An aspartate, sharing a loop with a serine and a valine, is the most distinctive residue of this site: a negative charge close to greasy surface. It belongs to ribosome-binding factor A, a bacterial protein that helps the small ribosomal subunit mature. The binder was a nanobody. Its structures and the outcomes below were all computed; no binding was measured.

Target, ribosome-binding factor A: MAQHYRVGRLEQEIEREVNDILLKRVRDPRVAGVTITGVTVTGDLQQATIYYSILSDKASDGEKTAAGLAKATGLIRSELGSRLSIYKTPELTFERDNSVQYGSRIDELINNLKRQD

Starting nanobody: QVQLQESGGGLVQAGGSLRLSCAASGSLSSNFFMGWYRQAPGKQREFVAISSRTNPFEAGSVKGRFTISRDNAKNTVYLQMNSLEPEDTAVYYCNVYQRREHYWGQGTQVTVSA

Here is the predicted structure of the unmutated complex.
């Protein structure tokens, strides 16, 4: 019988566990500065978007981190699966969150205008 | 929903030090950022420092002089400000960032006299 998960609980659990996996299991130095800023899971629990920040001004750091996360995604998903009590671990997509350092009203207005939903 | 209480601002002479505190309460997620922004009169609010639960980051303009730290058990963030200069004069705002939203305190005044 399938176990029912509330999306919000799964999002919080993924956020906690992925932060731990990144800290303790991923050795790639390109992801050492990554911080998870949020998780969104689809209603069918099949896909998770993991938002992250790197607190760096250098464009090259952004590219290195994206490459490191892409390479580490399989390991992260495998570790996550061993920690979650669900039938199938969601597919993981990492998306950079640039809003952590931009807290001005102007940045908030620009972000709202780019959202069409 | 998220409440922020800053303290520690004041008047200090150039070269001096201050330590700001901010306690967060309310509907906090399991993974949120705490930090500091500042706004001088006539200028835009600017980033000063931010901390995840584990990793600090200070803006380049204040790195080496300002240090952010965090007490996760108390949901409290601190900003140690050393070697203060008159251009550091501003209202300093505590910030929480969670679930891709920013929350702001009311601000505490820091004034650095020559």
């Amino acid at each position: 019988m399938a176990q029912h998960y509330r999306v919000g609980r799964l999002e919080q659990e993924i956020e906690r566990e992925v932060n731990d996996i990144l800290l303790k299991r991923v050795r790639d130095p390109r992801v050492a500065g990554v911080t998870i800023t949020g998780v969104t899971v689809t209603g069918d629990l099949q896909q998770a978007t993991i938002y992250y920040s790197i607190l760096s001004d250098k464009a090259s750091d952004g590219e290195k981190t994206a490459a490191g996360l892409a390479k580490a995604t399989g390991l992260i998903r495998s570790e996550l699966g061993s920690r979650l009590s669900i039938y199938k671990t969601p597919e993981l997509t990492f998306e950079r969150d640039n809003s952590v350092q931009y807290g001005s009203r102007i940045d908030e207005l620009i972000n709202n205008l780019k959202r069409q939903d | 929903q998220v409440q922020l209480q800053e303290s520690g601002g004041g008047l200090v002479q150039a070269g001096g030090s201050l330590r700001l505190s901010c306690a967060a309460s309310g509907s906090l997620s399991s993974n949120f950022f705490m930090g500091w922004y500042r706004q001088a009169p006539g200028k835009q609010r600017e980033f000063v420092a931010i901390s995840s639960r584990t990793n600090p980051f200070e803006a380049g303009s204040v790195k080496g002089r300002f240090t952010i730290s965090r007490d996760n058990a108390k949901n409290t963030v601190y900003l140690q400000m050393n070697s203060l200069e008159p251009e550091d004069t501003a209202v300093y705002y505590c910030n929480v960032y969670q679930r891709r939203e920013h929350y702001w305190g009311q601000g505490t005044q820091v004034t650095v006299s020559a």

Numbering is sequential along each chain, not an antibody scheme. The aspartate is the target's Asp97. In the starting model, the binder's Tyr97 (CDR3) hydrogen-bonded to it and lay against the target's Thr37, Ser99 and Val100. The binder's Phe33 (CDR1) covered Thr35, Thr37 and Val100, while its Ile50 and Phe57 (CDR2) met Leu55. Each round edited the best design so far.

## Round 1: Phe33Ser and Tyr97Ser

Variant Phe33Ser with Tyr97Ser -> predicted affinity loss, a large one. The starting design was kept. Phe33 had covered the target's Thr35, Thr37 and Val100, and Tyr97 had held Asp97. With serine at both positions, the modelling settled on no reliable placement, so the new contacts cannot be read. Serine probably offered too little surface to replace Tyr97's aromatic ring, though the edits were not separated.

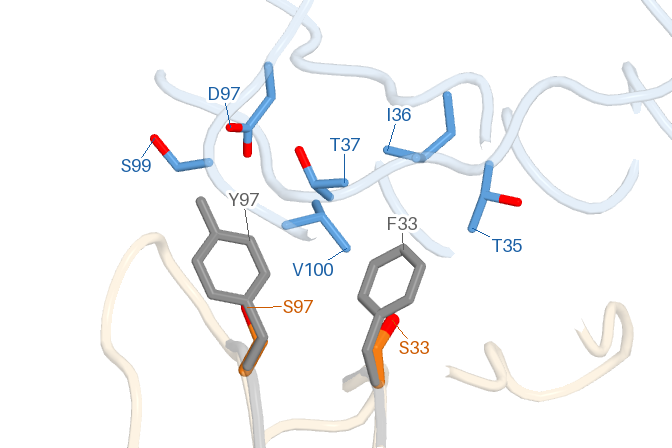
Phe33Ser and Tyr97Ser laid onto the earlier design's pose, old side chains gray and new ones orange, with the target's Thr35, Ile36, Thr37, Asp97, Ser99 and Val100 in blue. Throughout, dashed lines are the polar contacts of just the one model drawn; only those that persist from model to model count as bonds in the text.

## Round 2: Tyr97Gly and Arg100Ser

The affinity conferred by Tyr97Gly and Arg100Ser was predicted to trail that of the best design so far, by a wide margin. The starting design stayed. Both residues sit in CDR3: Tyr97 on the target's Asp97, Arg100 against its Tyr51. The variant's docking was too uncertain to show what replaced those contacts. Glycine has no side chain to reach Asp97, which may have contributed.

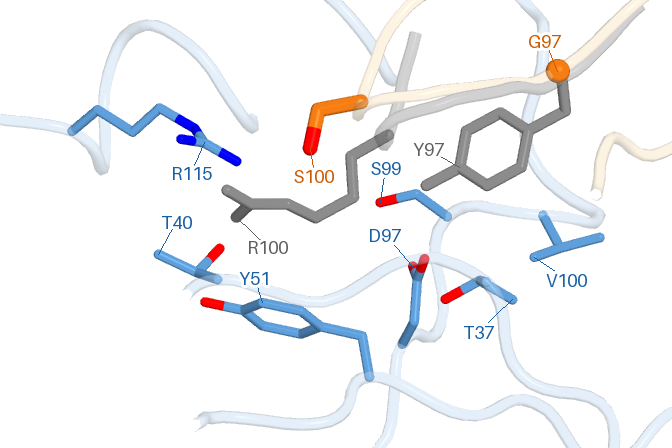
Tyr97Gly and Arg100Ser laid onto the earlier design's pose, near the target's Thr37, Thr40, Tyr51, Asp97, Ser99, Val100 and Arg115.

## Round 3: Phe33Val and Arg100His

Versus the best design so far, the Phe33Val and Arg100His variant was probably, by prediction, much the weaker binder. Nothing was carried forward. Phe33 had touched the target's Thr35, Thr37 and Val100, and Arg100 its Tyr51. No dependable arrangement emerged for Val33 or His100. Histidine is shorter than arginine and usually uncharged, a possible reason, but the pairing leaves each edit's share unknown.

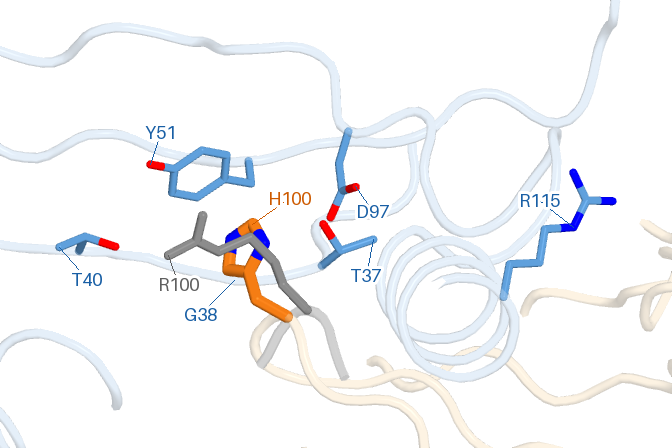
Close-up of Arg100His near the target's Thr37, Gly38, Thr40, Tyr51, Asp97 and Arg115.

## Round 4: Ile50Asp and Arg100Tyr

Taken as a pair, Ile50Asp and Arg100Tyr appeared to disfavor binding strongly in the predictions. The starting design remained the base. Ile50, in CDR2, had rested on the target's Leu55 and Val100; Arg100 had rested on Tyr51. The model could not place the variant with any certainty. A charged aspartate would plausibly sit badly against greasy Leu55 and Val100, but Arg100Tyr changed at the same time.

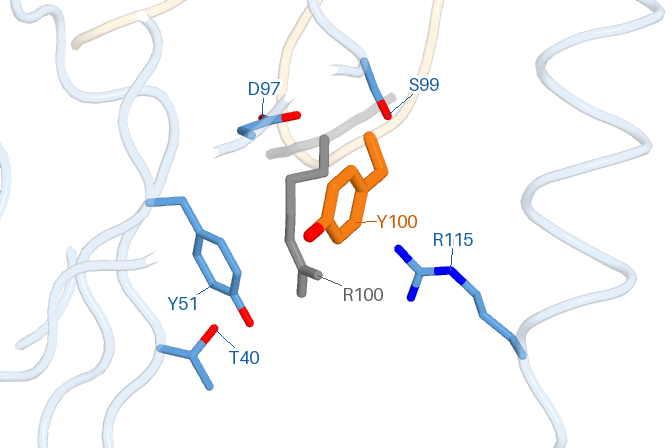
Arg100Tyr laid onto the earlier design's pose, with the target's Thr40, Tyr51, Asp97, Ser99 and Arg115.

## Round 5: Asn31Ser and Phe33Gln

What Asn31Ser and Phe33Gln did, basically, was boost predicted binding, by a clear step. Both CDR1 edits were carried forward. Asn31 had lain against the target's Glu15; Ser31 instead hydrogen-bonded to Asn19 and to the backbone of Ile36. Gln33 kept only Thr35 of Phe33's three contacts, and the binder's His102 lost its bond to the backbone of Ser99. The new polar bonds at Ser31 may have outweighed those losses, but the edits were not tested apart.

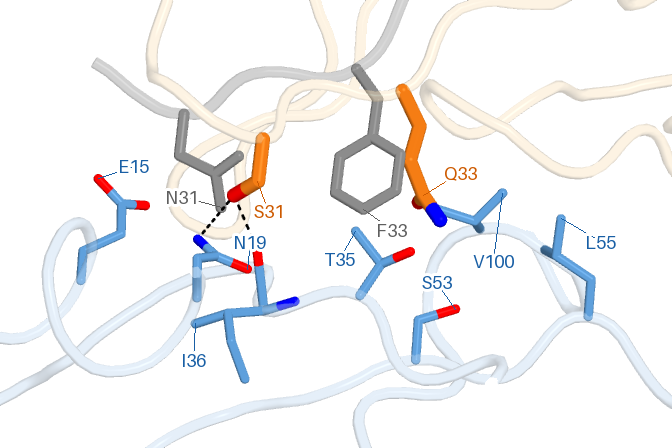
Close-up of Asn31Ser and Phe33Gln with the target's Glu15, Asn19, Thr35, Ile36, Ser53, Leu55 and Val100.

## Round 6: Asn55Ser and Arg100Asp

The binder carrying Asn55Ser and Arg100Asp was predicted to underperform the best design so far by a large margin. The round 5 design stayed. Asn55, in CDR2, had only grazed the target's Gly33 and Leu55. Arg100 had done more, pairing backbone to backbone with Thr37 and lying against Tyr51. No trustworthy pose showed what became of either. Asp100 reversed the charge there, a likely handicap.

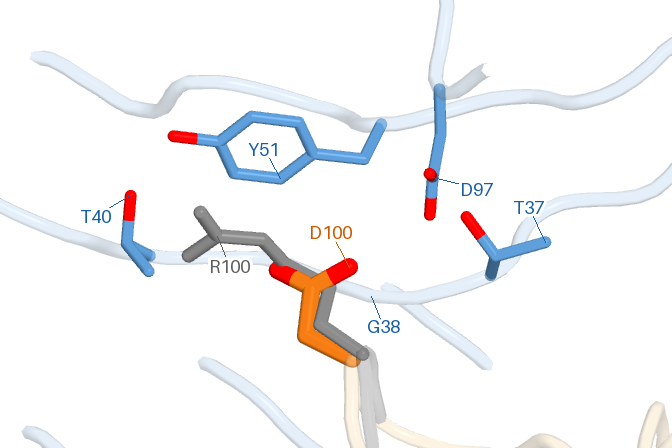
Arg100Asp laid onto the earlier design's pose, near the target's Thr37, Gly38, Thr40, Tyr51 and Asp97.

## Round 7: Ile50Leu, Ser52Glu, Arg100Asn and His102Ala

Variant Ile50Leu, Ser52Glu, Arg100Asn and His102Ala -> predicted affinity loss, again large. The round 5 design was retained. Ile50 had met the target's Leu55 and Val100, Ser52 had lightly touched Thr35 and Leu55, Arg100 had met Thr37 and Tyr51, and His102 had covered Val100. The variant's placement was unresolved. Alanine is small for His102's role on Val100, but four simultaneous edits leave the cause open.

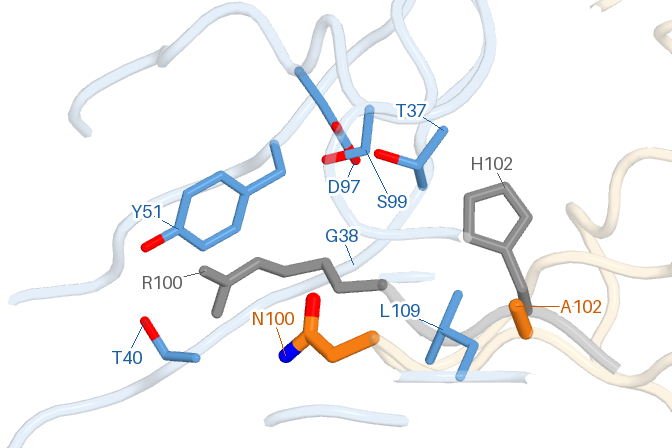
Arg100Asn and His102Ala laid onto the earlier design's pose, with the target's Thr37, Gly38, Thr40, Tyr51, Asp97, Ser99 and Leu109.

## Round 8: Phe57Arg, Tyr97Phe, Arg99Tyr and His102Ala

The affinity conferred by Phe57Arg, Tyr97Phe, Arg99Tyr and His102Ala was predicted to trail far behind that of the best design so far, which was kept. Phe57 had covered the target's Leu55, Ser56, Asp57 and Gln101. Tyr97 had bonded to Asp97, Arg99 had formed a salt bridge with Glu15, and His102 had touched Val100. The new contacts stayed unclear. Tyrosine lacks the positive charge for Arg99's salt bridge, one possible reason among four edits.

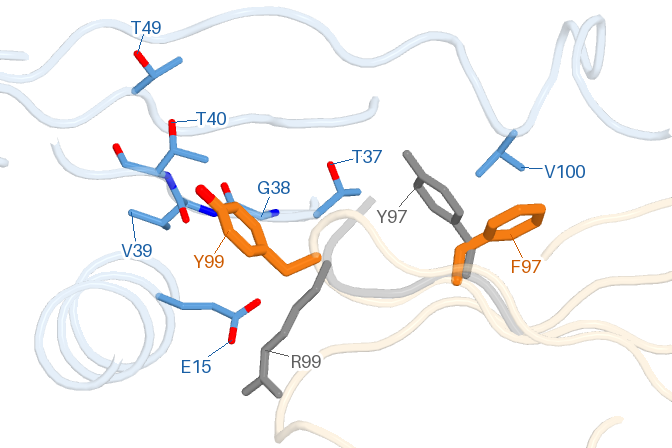
Tyr97Phe and Arg99Tyr laid onto the earlier design's pose, near the target's Glu15, Thr37, Gly38, Val39, Thr40, Thr49 and Val100.

## Round 9: Asn55Gln, Pro56Ala, Phe57Asn and Glu58Tyr

Versus the best design so far, the Asn55Gln, Pro56Ala, Phe57Asn and Glu58Tyr variant was probably, by prediction, the stronger binder, and plainly so. All four CDR2 edits were carried forward. Gln55 now lay against the target's Gly33 and Leu55 and bonded to Leu55's backbone. Asn57 gave up Phe57's broad packing for hydrogen bonds to Asp57 and Leu55's backbone. Ala56 made only a light touch, and Tyr58 made no steady contact. The whole pose shifted: the binder's Ser30 gained a bond to Asn19, while Tyr97 and Arg99 each lost a packing contact. Polar side chains probably suited this stretch, but the credit is shared.

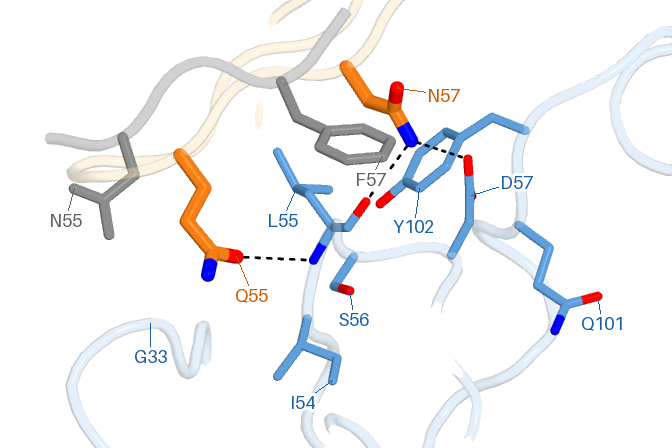
Close-up of Asn55Gln and Phe57Asn with the target's Gly33, Ile54, Leu55, Ser56, Asp57, Gln101 and Tyr102.

## Round 10: Ser31Asn and Gln33Leu

Taken as a pair, Ser31Asn and Gln33Leu appeared to be binding-neutral in the predictions. The round 9 design stayed the base. Asn31 kept the bond to the target's Asn19 but lost Ser31's bond to the backbone of Ile36. Leu33 gained Val100 while keeping Thr35, at the cost of Gln33's bond to Ser53. The binder's Tyr97 also lost a bond to Ser99. Gains and losses may have cancelled.

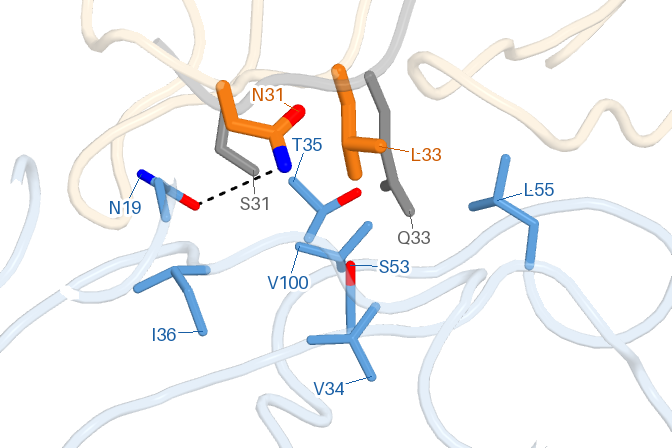
Close-up of Ser31Asn and Gln33Leu with the target's Asn19, Val34, Thr35, Ile36, Ser53, Leu55 and Val100.

## Round 11: Ser31Asn, Arg53Ser, Asn57Lys and Glu101Lys

What Ser31Asn, Arg53Ser, Asn57Lys and Glu101Lys did, basically, was reduce predicted binding, by a plain margin. The round 9 design was kept. Asn31 lost both of Ser31's hydrogen bonds and settled against the target's Thr35. Lys57 made a salt bridge with Asp57 but gave up Asn57's bond to Leu55's backbone. Positions 53 and 101 made no steady contact before or after. The new charge pair apparently did not make up for the lost bonds.

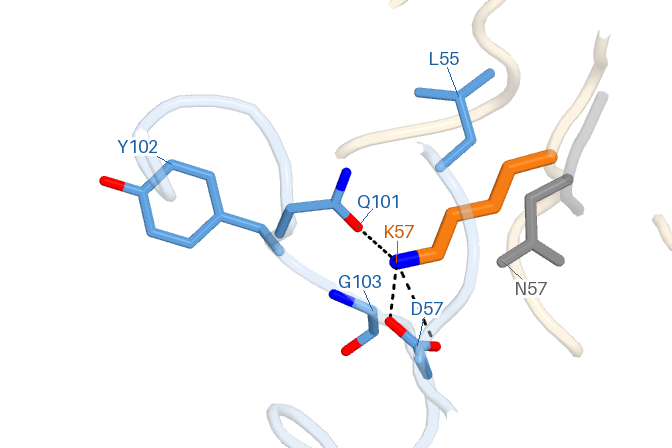
Close-up of Asn57Lys near the target's Leu55, Asp57, Gln101, Tyr102 and Gly103.

## Round 12: Phe32Asp, Gln33Met, Ser52Ile and Arg100Tyr

The binder carrying Phe32Asp, Gln33Met, Ser52Ile and Arg100Tyr was predicted to fall far short of the best design so far. The round 9 design went on. Phe32 had grazed the target's Thr35, Gln33 had bonded to Ser53, Ser52 had sat against Leu55, and Arg100 had met Thr37, Gly38 and Tyr51. With no reliable arrangement of the variant, its contacts do not explain the drop or single out an edit.

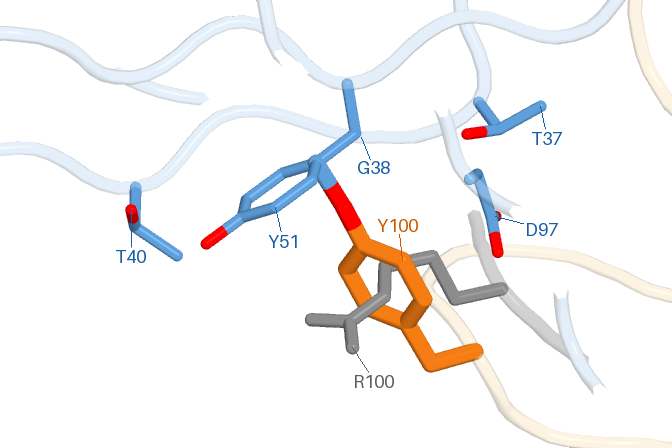
Close-up of Arg100Tyr with the target's Thr37, Gly38, Thr40, Tyr51 and Asp97.

## Round 13: Ser31Asp, Tyr97Glu, Arg99Tyr and Arg100Gln

Variant Ser31Asp, Tyr97Glu, Arg99Tyr and Arg100Gln -> predicted affinity loss, a large one. The round 9 design was retained. Ser31 had bonded to the target's Asn19 and Ile36 backbone, Tyr97 to Asp97 and Ser99, and Arg99 had paired with Glu15. Arg100 had lain against Gly38 and Tyr51. The variant could not be docked convincingly. Glu97 would bring a negative charge towards Asp97, a plausible but unisolated reason.

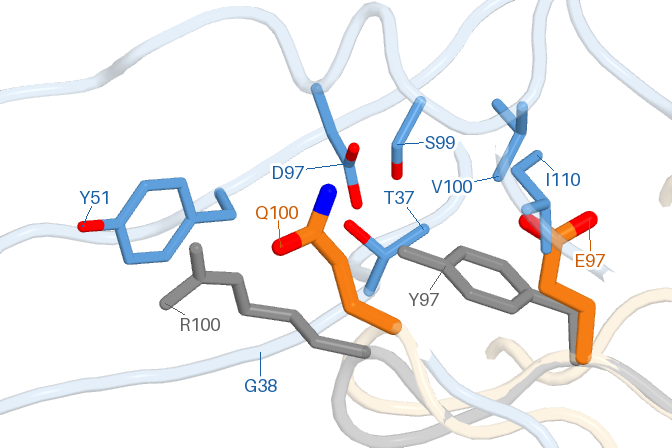
Tyr97Glu and Arg100Gln laid onto the earlier design's pose, near the target's Thr37, Gly38, Tyr51, Asp97, Ser99, Val100 and Ile110.

## Round 14: Ser52Phe and Arg100His

The affinity conferred by Ser52Phe and Arg100His was predicted to trail that of the best design so far by a wide margin. The round 9 design stayed. Ser52 had rested on the target's Leu55; Arg100 had paired with Thr37's backbone and lain against Gly38 and Tyr51. No firm pose was found for the replacements. Phenylalanine is far bulkier than serine and may not have fitted, but Arg100 changed too.

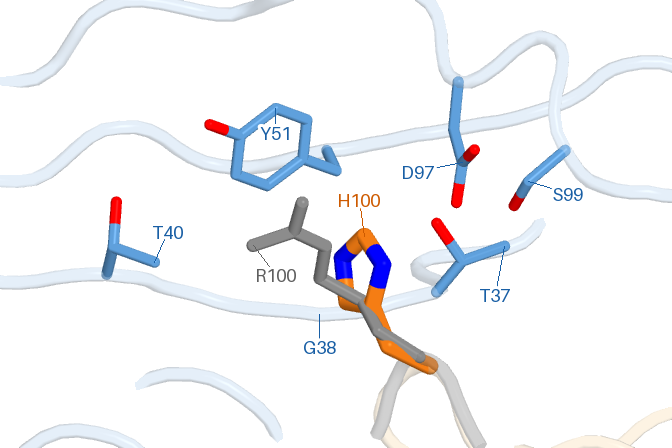
Close-up of Arg100His with the target's Thr37, Gly38, Thr40, Tyr51, Asp97 and Ser99.

## Round 15: Ser29Leu and Asn57Asp

Versus the best design so far, the Ser29Leu and Asn57Asp variant was probably, by prediction, the weaker binder, by a plain margin. It was not carried forward. Leu29 lay against the target's Glu15 but lost Ser29's hydrogen bond to it. Asp57 dropped both of Asn57's bonds and only skimmed Leu55, Tyr102 and Gly103. The binder's Ser30 and Ser31 lost their bonds too. Like charges on the binder's Asp57 and the target's Asp57 probably repelled.

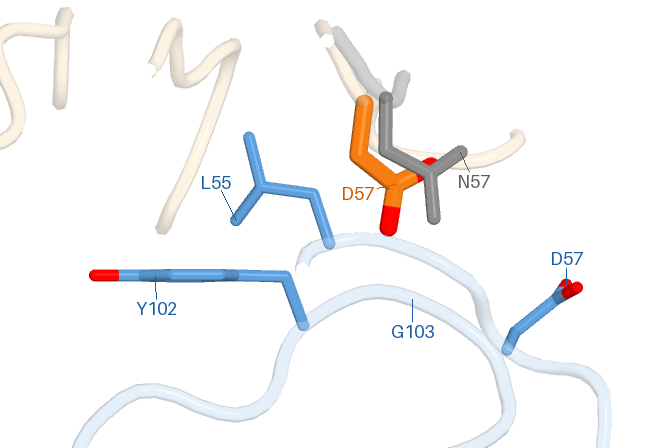
Close-up of Asn57Asp near the target's Leu55, Asp57, Tyr102 and Gly103.

## Round 16: Gln33Leu and Glu101Lys

Taken as a pair, Gln33Leu and Glu101Lys appeared to favor binding in the predictions, by a clear step. Both were carried forward. Gln33 had touched the target's Thr35 and bonded to Ser53; Leu33 gave up that bond but covered Thr35, Leu55 and Val100. The binder's Phe47 also gained Gly103. Lys101 made no steady contact, like Glu101 before it. Leucine's greasy side chain probably suited Leu55 and Val100, though a contribution from Lys101 was not ruled out.

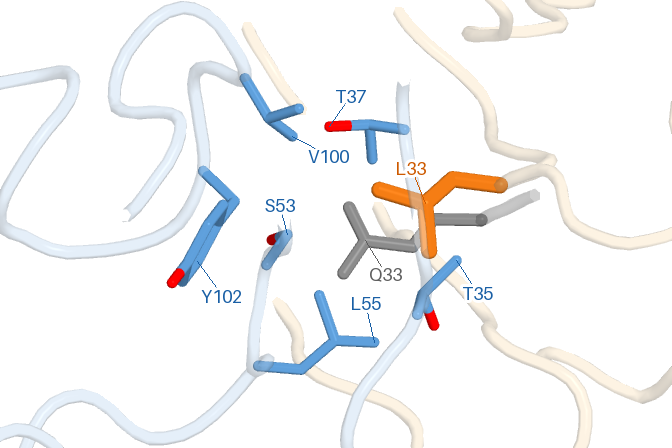
Close-up of Gln33Leu with the target's Thr35, Thr37, Ser53, Leu55, Val100 and Tyr102.

## Round 17: Ser31Asn and Gln55Asn

What Ser31Asn and Gln55Asn did, basically, was reduce predicted binding, by a plain margin. The round 16 design was kept. Asn31 held the target's Asn19 but lost the bond to Ile36's backbone. Asn55 only skimmed Gly33 and Leu55, without Gln55's bond to Leu55's backbone. New bonds from the binder's Gln44 and His102 did not rescue the prediction. Asparagine's shorter side chain may explain the loss at position 55.

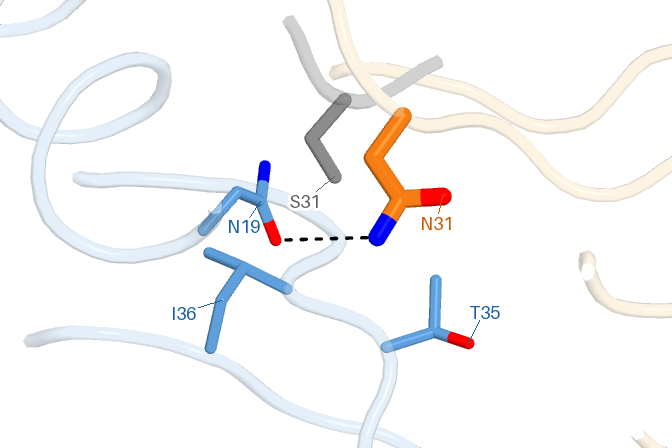
Close-up of Ser31Asn with the target's Asn19, Thr35 and Ile36.

## Round 18: Leu33Ile and Tyr97Phe

The binder carrying Leu33Ile and Tyr97Phe was predicted to underperform the best design so far, by a plain margin. It was not carried forward. Ile33 kept the target's Thr35 and Val100 but lost Leu55. Phe97 still lay against Thr37, Asp97 and Val100, but lost Ser99 and the hydrogen bond to Asp97. Phenylalanine has no hydroxyl to make that bond, a likely part of the loss.

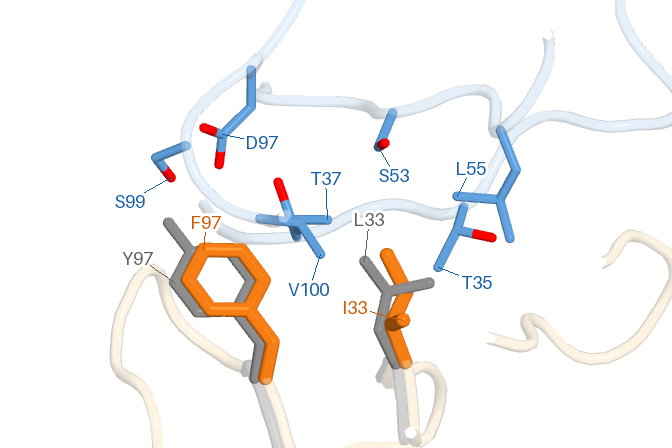
Close-up of Leu33Ile and Tyr97Phe with the target's Thr35, Thr37, Ser53, Leu55, Asp97, Ser99 and Val100.

## The design that stood at the end

The round 16 design finished as the overall best, predicted to be far better than the start. It carried Asn31Ser, Phe33Leu, Asn55Gln, Pro56Ala, Phe57Asn, Glu58Tyr and Glu101Lys.

Final nanobody: QVQLQESGGGLVQAGGSLRLSCAASGSLSSSFLMGWYRQAPGKQREFVAISSRTQANYAGSVKGRFTISRDNAKNTVYLQMNSLEPEDTAVYYCNVYQRRKHYWGQGTQVTVSA

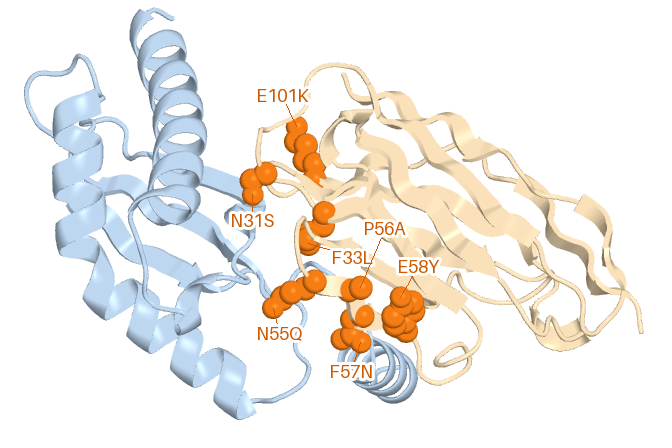
The whole final complex, target pale blue and binder pale orange, with side chains that differ from the start as orange spheres.

## What this target wants from a binder

The predictions favored a greasy center with polar contacts around it. At binder position 33, leucine over the target's Thr35, Leu55 and Val100 looked best; glutamine had served earlier, while serine, valine, methionine and isoleucine appeared only in losing sets. Ile50 covered Leu55 too, and both its replacements, aspartate and leucine, fell with Arg100 edits. Position 52 seemed to want something small, though its bulkier replacements always came with other changes.

Around that center, the predictions favored Ser31 for Asn19 and the backbone of Ile36, Gln55 for the backbone of Leu55, and Asn57 for Asp57. Asparagine at 31 never improved on serine, and arginine, lysine and aspartate at 57 all sat in losing sets.

In CDR3, the predictions favored keeping Tyr97, for both its ring and its bond to Asp97, and Arg99, for its salt bridge with Glu15. Every set that replaced Arg100 lost heavily, but none changed it alone, so its importance is a strong suspicion, not a settled point. The things to avoid, on this evidence, are negative charge near Asp97 or Asp57, charge against Leu55 and Val100, and trimming the CDR3 side chains.